# Design review of a minibinder against an HPr family phosphocarrier protein

The starting design was a helical minibinder of 87 residues, modelled against an HPr family phosphocarrier protein from Thermoprotei. All structures and effects on binding were computed predictions, not measurements.

Target sequence: MTVEASFKILNRLGLHARPAALFVKTCRKFKSKIVIFKGDRMADAKNILQVLALDVNQGDEIKVVIEGEDEKEAYMEIENLIKKVLPEVDRG

Starting design: EEEEEEEEEEFAEWFRKNFKEFKKAVKKLVEEVEKTEDPEDYEDLVEILEDFVEELKEEHEKFTKEERELVELIEEIIEELKERLKQ

This is the structural model for those sequences.
């Protein structure tokens, strides 16, 4: 099974620098395969270099695709990260 | 059926296809790392980057000079952060 969802990126740095590290760290907690898309470009969410190169900025929309035994837990934490945690830690 | 799967291409191949965007992202990372007073914020990043740099070095001969210089810059960032984390 898979979980697919789209999110608008709200924090100032998007998925660059510290926010990117936190995002990747969060995704690496799960056994599921996690892939993110920006348009036609994709990145393995557990690979910081790919996430950085995706060039996700504030206001961009990404699609997250999660597949694995803990996909539901991963989705819930990724949603919380994008909607709540990143906007709080990267408010400056 | 199809093969779009999969999964992930070799990291070195991806690196070359996305070099310009990645170079820009690394420059942003350098600036943020140099400004941070809190290297603990990057502890997990160091571990992740080390894994991927090891893969890149295995295919070092396939890269251009510019690409190899970027890998060296990433290594320098990693070593600087590791030194600071030992404190």
């Amino acid at each position: 099974m898979t979980v697919e969802a789209s999110f608008k990126i709200l924090n100032r740095l998007g998925l660059h620098a510290r926010p990117a590290a936190l995002f990747v760290k969060t995704c690496r907690k799960f056994k599921s395969k996690i892939v993110i898309f920006k348009g036609d470009r994709m990145a393995d969410a557990k690979n910081i270099l790919q996430v950085l190169a995706l060039d996700v900025n504030q206001g961009d929309e990404i699609k997250v695709v999660i597949e694995g035994e803990d996909e539901k837990e991963a989705y819930m934490e990724i949603e919380n990260l994008i909607k709540k945690v990143l906007p709080e830690v990267d408010r400056g | 059926e199809e093969e779009e799967e999969e999964e992930e291409e070799e990291f070195a191949e991806w690196f070359r296809k996305n070099f310009k965007e990645f170079k820009k992202a690394v420059k942003k990372l350098v600036e943020e790392v140099e400004k941070t007073e809190d290297p603990e914020d990057y502890e997990d990043l160091v571990e992740i980057l080390e894994d991927f740099v090891e893969e890149l070095k295995e295919e070092h001969e396939k890269f251009t000079k510019e690409e190899r210089e970027l890998v060296e810059l990433i290594e320098e960032i990693i070593e600087e952060l590791k030194e600071r984390l030992k404190q």

The binder lay with its first two helices across a mostly helical face of the target. From helix 1, Phe11, Trp14, Phe22 and Ala25 covered a largely nonpolar patch formed by target Leu49, Gln50, Leu52 and Ala53. From helix 2, Leu45, Ile48 and Leu49 gathered around the target's own Ile48, while binder Asp41 and Asp44 formed salt bridges with target Arg18 and Lys25, respectively.

1. The first mutant combined Glu7Asp and Ile48Gly. Binder Glu7, in a loop, had no steady target contact, while Ile48 rested against target Val24, Arg28 and Ile48. This binder was predicted to be weaker than the starting design. It could not be placed reliably on the target. Glycine removes a nonpolar side chain and tends to destabilize helices, a plausible cause, although the edits were not separated.

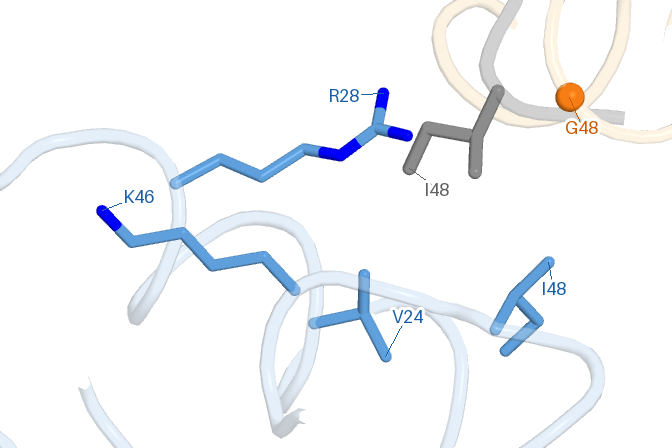
Ile48Gly, with the old side chain in gray, the new residue in orange, and target Val24, Arg28, Lys46 and Ile48 in blue. Each close-up shows one of several predicted models, with close polar atoms joined by dashes; the text counts only contacts that most of the models share.

2. Asn18Asp and Ile48Thr changed a helix 1 residue hydrogen-bonded to target Arg41 and the same helix 2 isoleucine. The mutant roughly matched the starting design in predicted binding. Asp18 lost the hydrogen bond, and Thr48 kept only target Ile48. New salt bridges, from binder Asp44 to target Arg18 and binder Glu55 to target Arg28, may have offset these and other losses.

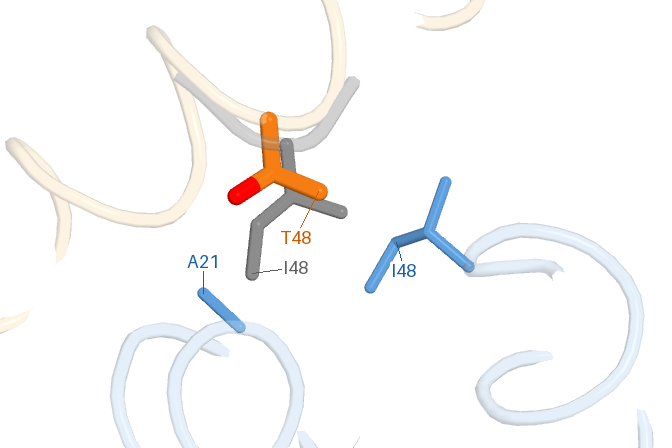
Ile48Thr near target Ala21 and Ile48, with the old binder laid onto the new pose.

3. Glu8Asp altered a loop residue with no steady target contact, and Asp51Leu a helix 2 residue that grazed target Arg28. Modelled binding was on par with the starting design. Leu51 likewise only brushed Arg28 and Asp8 found no partner, suggesting that neither position contributed much at this stage.

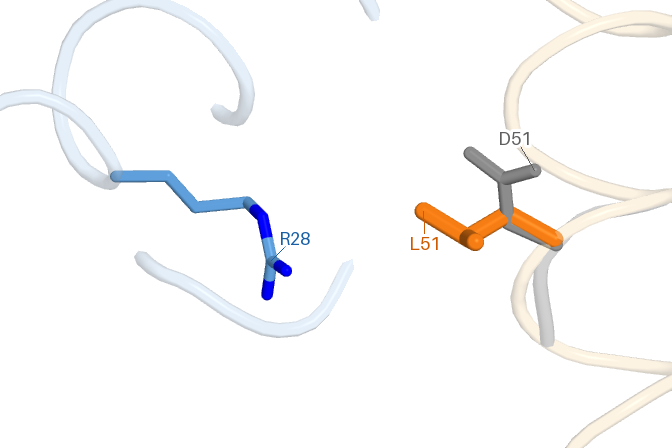
Asp51Leu beside target Arg28, with the old binder superimposed on the new pose.

4. Phe11Thr and Phe22Ile replaced two helix 1 rings that touched target Leu49, with Phe22 also reaching Ala53. Against the target, the pair made for an essentially unchanged binder in the prediction. Thr11 had no lasting contact, and Ile22 scarcely reached target Leu49. The contacts did not explain why losing this packing cost so little.

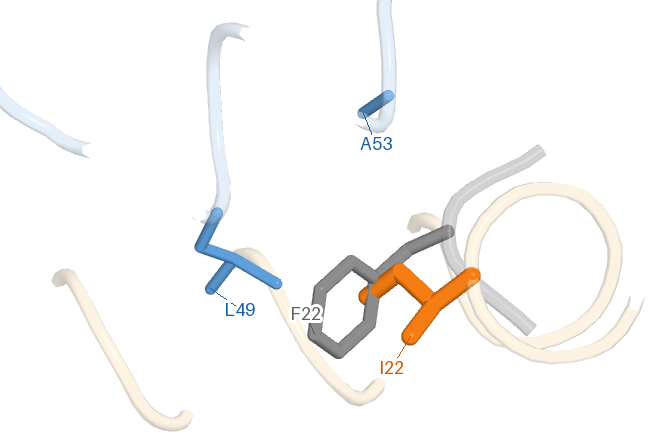
Phe22Ile with target Leu49 and Ala53.

5. Glu32Tyr changed a helix 1 residue lying against target Ala17. The resulting binder was predicted to be far weaker than the starting design. No dependable pose emerged, so its contacts were unknown. A rigid ring may have been too bulky here, or the acidic charge may have mattered near target Arg18.

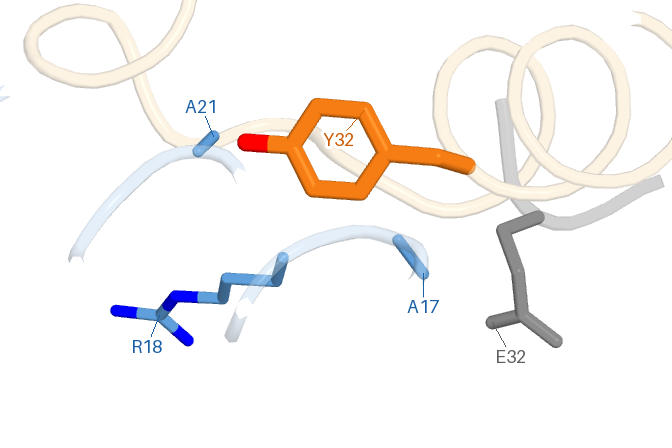
Glu32Tyr with target Ala17, Arg18 and Ala21.

6. Asp41Leu and Ile48Leu both fell in helix 2, where Asp41 paired with target Arg18 and Ile48 met target Val24, Arg28 and Ile48. This mutant outperformed the starting design in predicted binding, and both edits were carried forward. Leu41 lay against Arg18 without the salt bridge, and Leu48 touched target Ala21, Val24, Lys25 and Ile48. Binder Trp14 also gained a hydrogen bond to the backbone of target Met42. Leucine favors helices and may have suited the nonpolar stems of arginine and lysine, but neither edit could be credited alone.

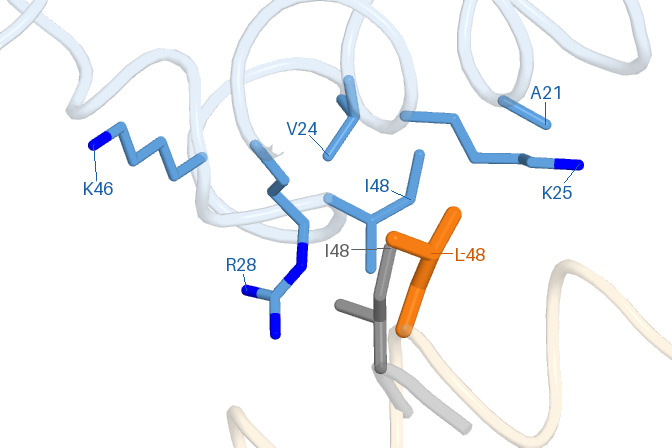
Ile48Leu among target Ala21, Val24, Lys25, Arg28, Lys46 and Ile48.

7. Ala25Tyr enlarged a helix 1 residue that now sat against target Leu52 and Ala53. Binding was computed to be looser than for the best design so far. Tyr25 kept Ala53 but lost Leu52, suggesting that the ring did not fit where the methyl group had.

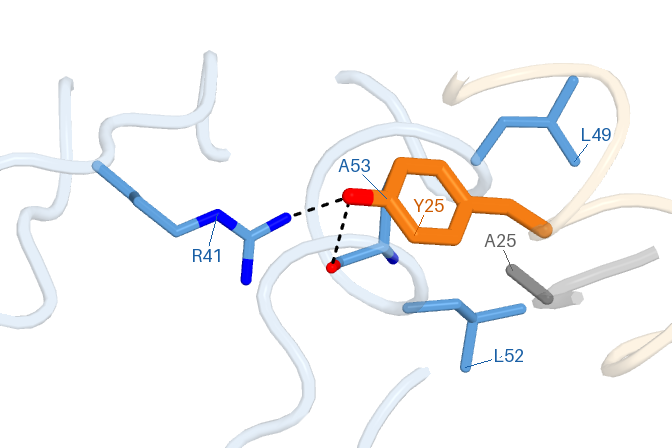
Ala25Tyr with target Arg41, Leu49, Leu52 and Ala53.

8. Glu21Asp shortened a helix 1 side chain that leaned on target Arg41. The edit made for a worse predicted binder than the best design so far. Asp21 formed a salt bridge with Arg41, as did binder Glu40 with target Arg18, but binder Leu49 lost target Ile48. The added charge pairs may have been worth less than that packing, and aspartate also suits helices less well than glutamate.

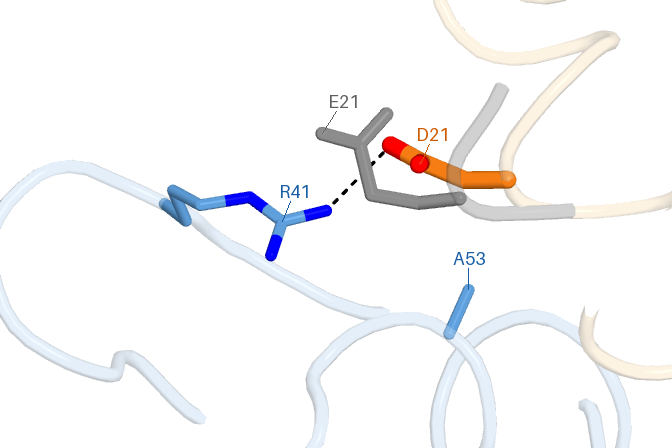
Glu21Asp beside target Arg41 and Ala53.

9. Leu48Trp and Leu49Val changed neighbors in helix 2. The former leucine touched target Ala21, Val24, Lys25 and Ile48, and the latter target Ile48 and Leu49. This binder was predicted to be weaker than the best design so far. Trp48 added target Arg28, but binder Asp51 lost its salt bridge to that arginine, and Val49 no longer reached target Ile48. Either loss could have outweighed the ring's wider coverage.

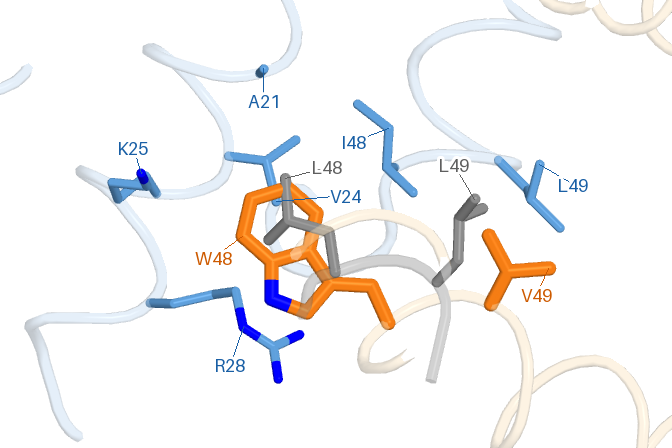
Leu48Trp and Leu49Val with target Ala21, Val24, Lys25, Arg28, Ile48 and Leu49.

10. Leu45Tyr replaced a helix 2 residue that by now only skimmed target Ile48. The mutant about equalled the best design so far in modelled binding and was not kept. Tyr45 hydrogen-bonded to the backbone of target Ala17. There appeared to be room for a ring, though the new bond may only have repaid the cost of taking the hydroxyl out of water.

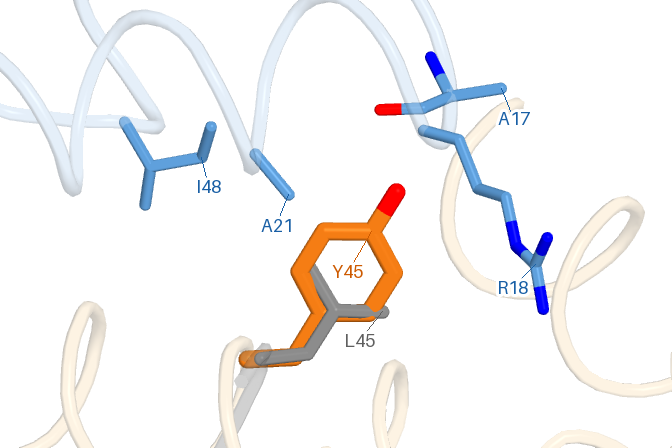
Leu45Tyr with target Ala17, Arg18, Ala21 and Ile48.

11. Trp14Phe came with Leu45Phe. Binder Trp14 bonded to the backbone of target Met42 and touched Gln50 and Ala53, while binder Leu45 had only its marginal contact with target Ile48. Predicted binding was looser than for the best design so far. Phe14 met target Met42 and Gln50 without a hydrogen bond, and Phe45 reached target Ala17, Ala21 and Ile48. Since position 45 had tolerated tyrosine, the change at 14 was the likelier cause, though it was not isolated.

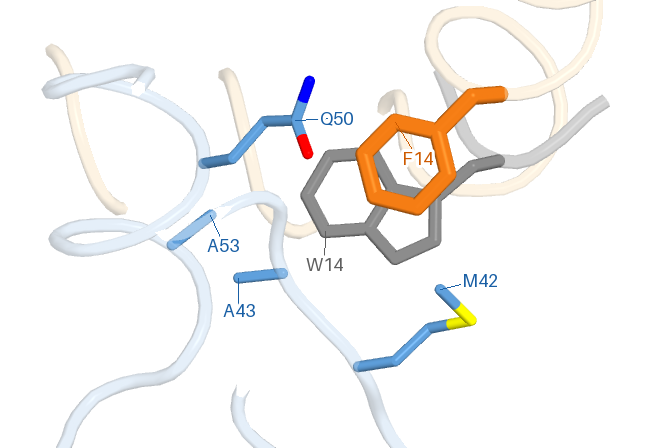
Trp14Phe with target Met42, Ala43, Gln50 and Ala53.

12. Phe52Glu put an acid in place of a helix 2 ring resting on target Asn47. Against the target, this made for a better predicted binder, which became the best design so far. Glu52 hydrogen-bonded to Asn47 and lay against both it and target Leu49. Glutamate probably suited this polar spot because it could accept a bond from the amide while its stem still provided packing.

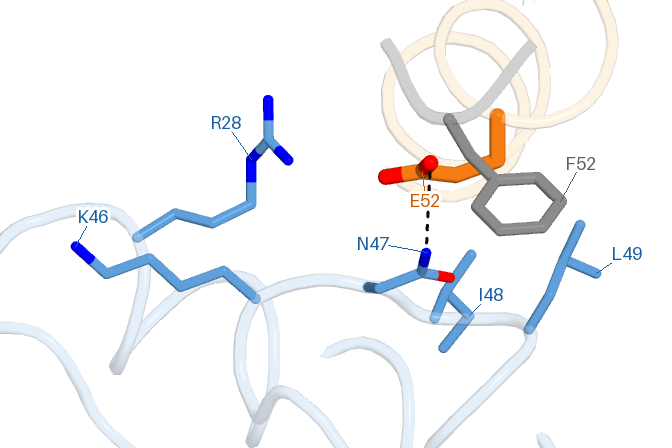
Phe52Glu among target Arg28, Lys46, Asn47, Ile48 and Leu49.

13. Ala25Val and Thr36Ser changed the alanine facing target Leu52 and a loop residue that brushed target Arg18. The binder was predicted to be comparable to the best design so far, and neither edit was retained. Val25 touched target Leu52 and Ala53, while Ser36 had no steady partner. Position 25 seemed to accept a modest increase in size without profiting from it.

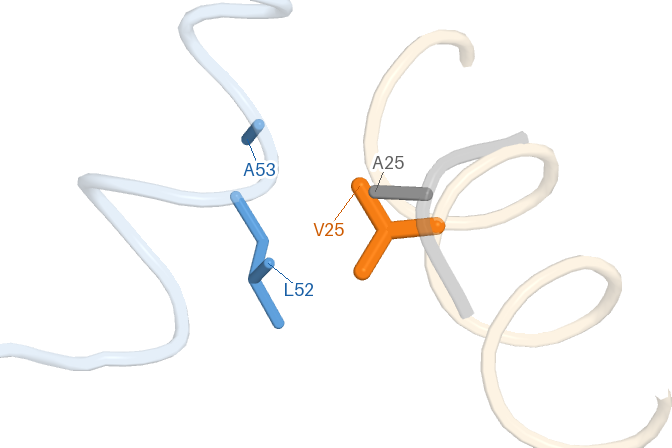
Ala25Val beside target Leu52 and Ala53.

14. Phe11Asn replaced a ring spanning target Asn47, Leu49 and Gln50. The mutant performed about as well as the best design so far in computed binding, and Phe11 stayed. Asn11 traded the packing for a hydrogen bond to target Gln50. Together with the earlier threonine, this suggested that the position did not require an aromatic residue.

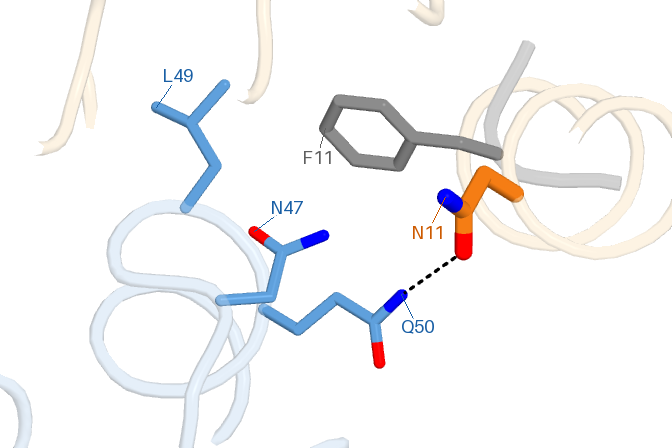
Phe11Asn with target Asn47, Leu49 and Gln50.

15. Ala25Tyr was tried on the design containing Glu52, in which Ala25 touched only target Leu52. Binding was expected to be looser than for the best design so far. Tyr25 reached target His16 and Leu52, but binder Glu32 lost target Ala17. Although the contacts differed from the earlier attempt, both results were consistent with a large ring disturbing the seating of helix 1.

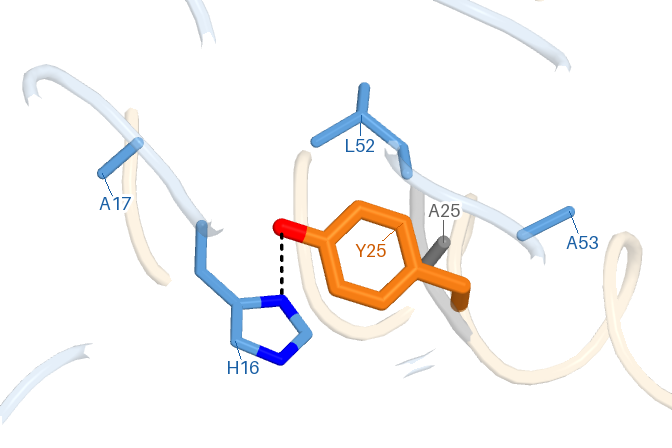
Ala25Tyr with target His16, Ala17, Leu52 and Ala53.

16. Trp14Tyr changed a residue that at this stage touched target Gln50 and Ala53, without a bond to Met42. This mutant outperformed the best design so far by a wide margin in predicted binding and was carried forward. Tyr14 hydrogen-bonded to the backbone of target Met42 and kept Gln50. Binder Phe22 and Ala25 gained target Gln50 and Ala53, respectively, and binder Lys28 bonded to target His16. A smaller ring bearing a hydroxyl, which phenylalanine lacks, probably anchored helix 1 while letting it settle more closely.

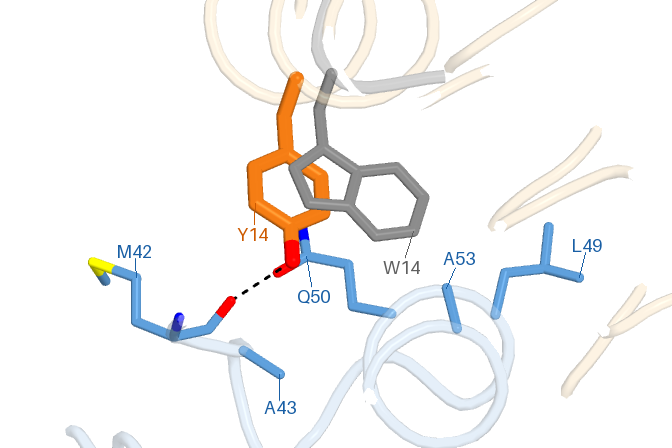
Trp14Tyr with target Met42, Ala43, Leu49, Gln50 and Ala53.

17. Leu49Trp and Ile74Phe enlarged two nonpolar residues. Binder Leu49 touched target Ile48 and Leu49, and Ile74, in helix 3, also met target Leu49. The pair made for a worse modelled binder than the best design so far. Both kept their partners and Trp49 added target Leu52, but binder Ala25 lost target Ala53 and binder Asp51 lost its salt bridge to target Arg28. The added bulk may have displaced neighboring parts of the interface.

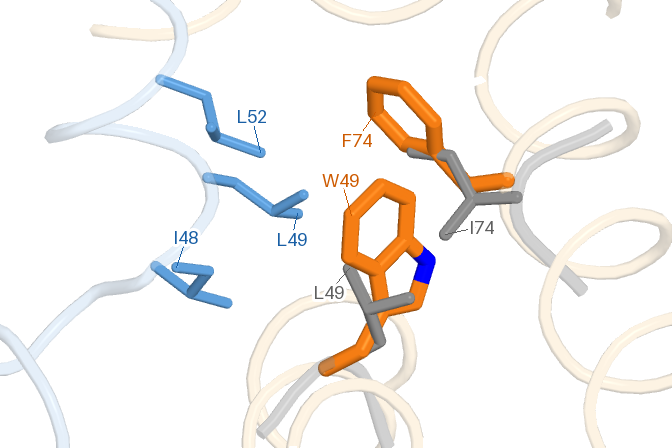
Leu49Trp and Ile74Phe with target Ile48, Leu49 and Leu52.

18. Arg16Ile and Glu32Asp both lay in helix 1, where Arg16 had no steady target contact and Glu32 touched target Ala17. This binder was predicted to be stronger than the best design so far, and both edits were kept. Ile16 remained without a partner and Asp32 still met Ala17. Binder Glu21 gained target Ala53, while binder Lys28 lost its hydrogen bond to target His16. These shifts did not explain the gain or show which edit produced it.

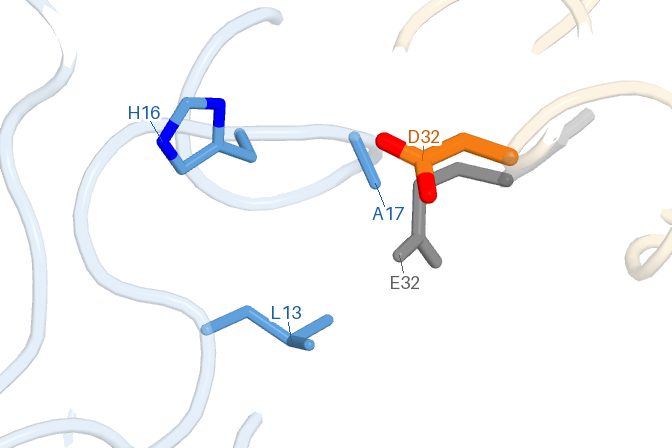
Glu32Asp with target Leu13, His16 and Ala17.

That mutant was the best design overall and was predicted to bind far better than the start, with a confidently modelled interface. It carried Trp14Tyr, Arg16Ile, Glu32Asp, Asp41Leu, Ile48Leu and Phe52Glu.

Final design: EEEEEEEEEEFAEYFIKNFKEFKKAVKKLVEDVEKTEDPELYEDLVELLEDEVEELKEEHEKFTKEERELVELIEEIIEELKERLKQ

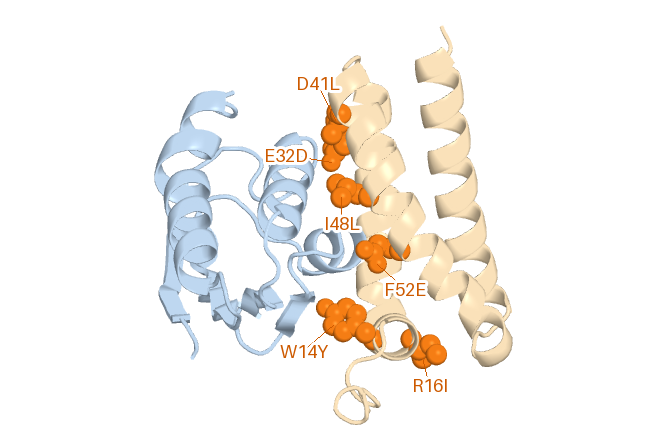
The final complex, with the target in pale blue, the binder in pale orange, and side chains that differ from the start as orange spheres.

The predictions favored a nonpolar center over target Ile48, Leu49, Leu52 and Ala53, with well-placed polar groups around it. The clearest preferences, each shown by a single edit, were tyrosine at binder position 14, bonding to the backbone of target Met42, and glutamate at 52, bonding to target Asn47. Leucines at binder positions 41 and 48 were favored as a pair, as were Ile16 and Asp32. The center was served by a small residue at binder position 25 and aliphatic ones at 29, 48, 49 and 74. At the rim of the final model, binder Asp38 paired with target Arg18, Asp44 with target Lys25, and Asp51 and Glu52 with target Arg28, although extra salt bridges did not reliably improve predicted binding. Binder positions 11, 22 and 45 showed some tolerance for change.

The predictions disfavored tyrosine at binder position 25 and especially at 32, as well as aspartate at 21. On the less certain evidence of paired edits, they also disfavored glycine or tryptophan at 48, valine or tryptophan at 49, and phenylalanine at 14 or 74. Overall, they favored side chains that fitted the available space and met a specific polar partner over larger ones that simply touched more of the target.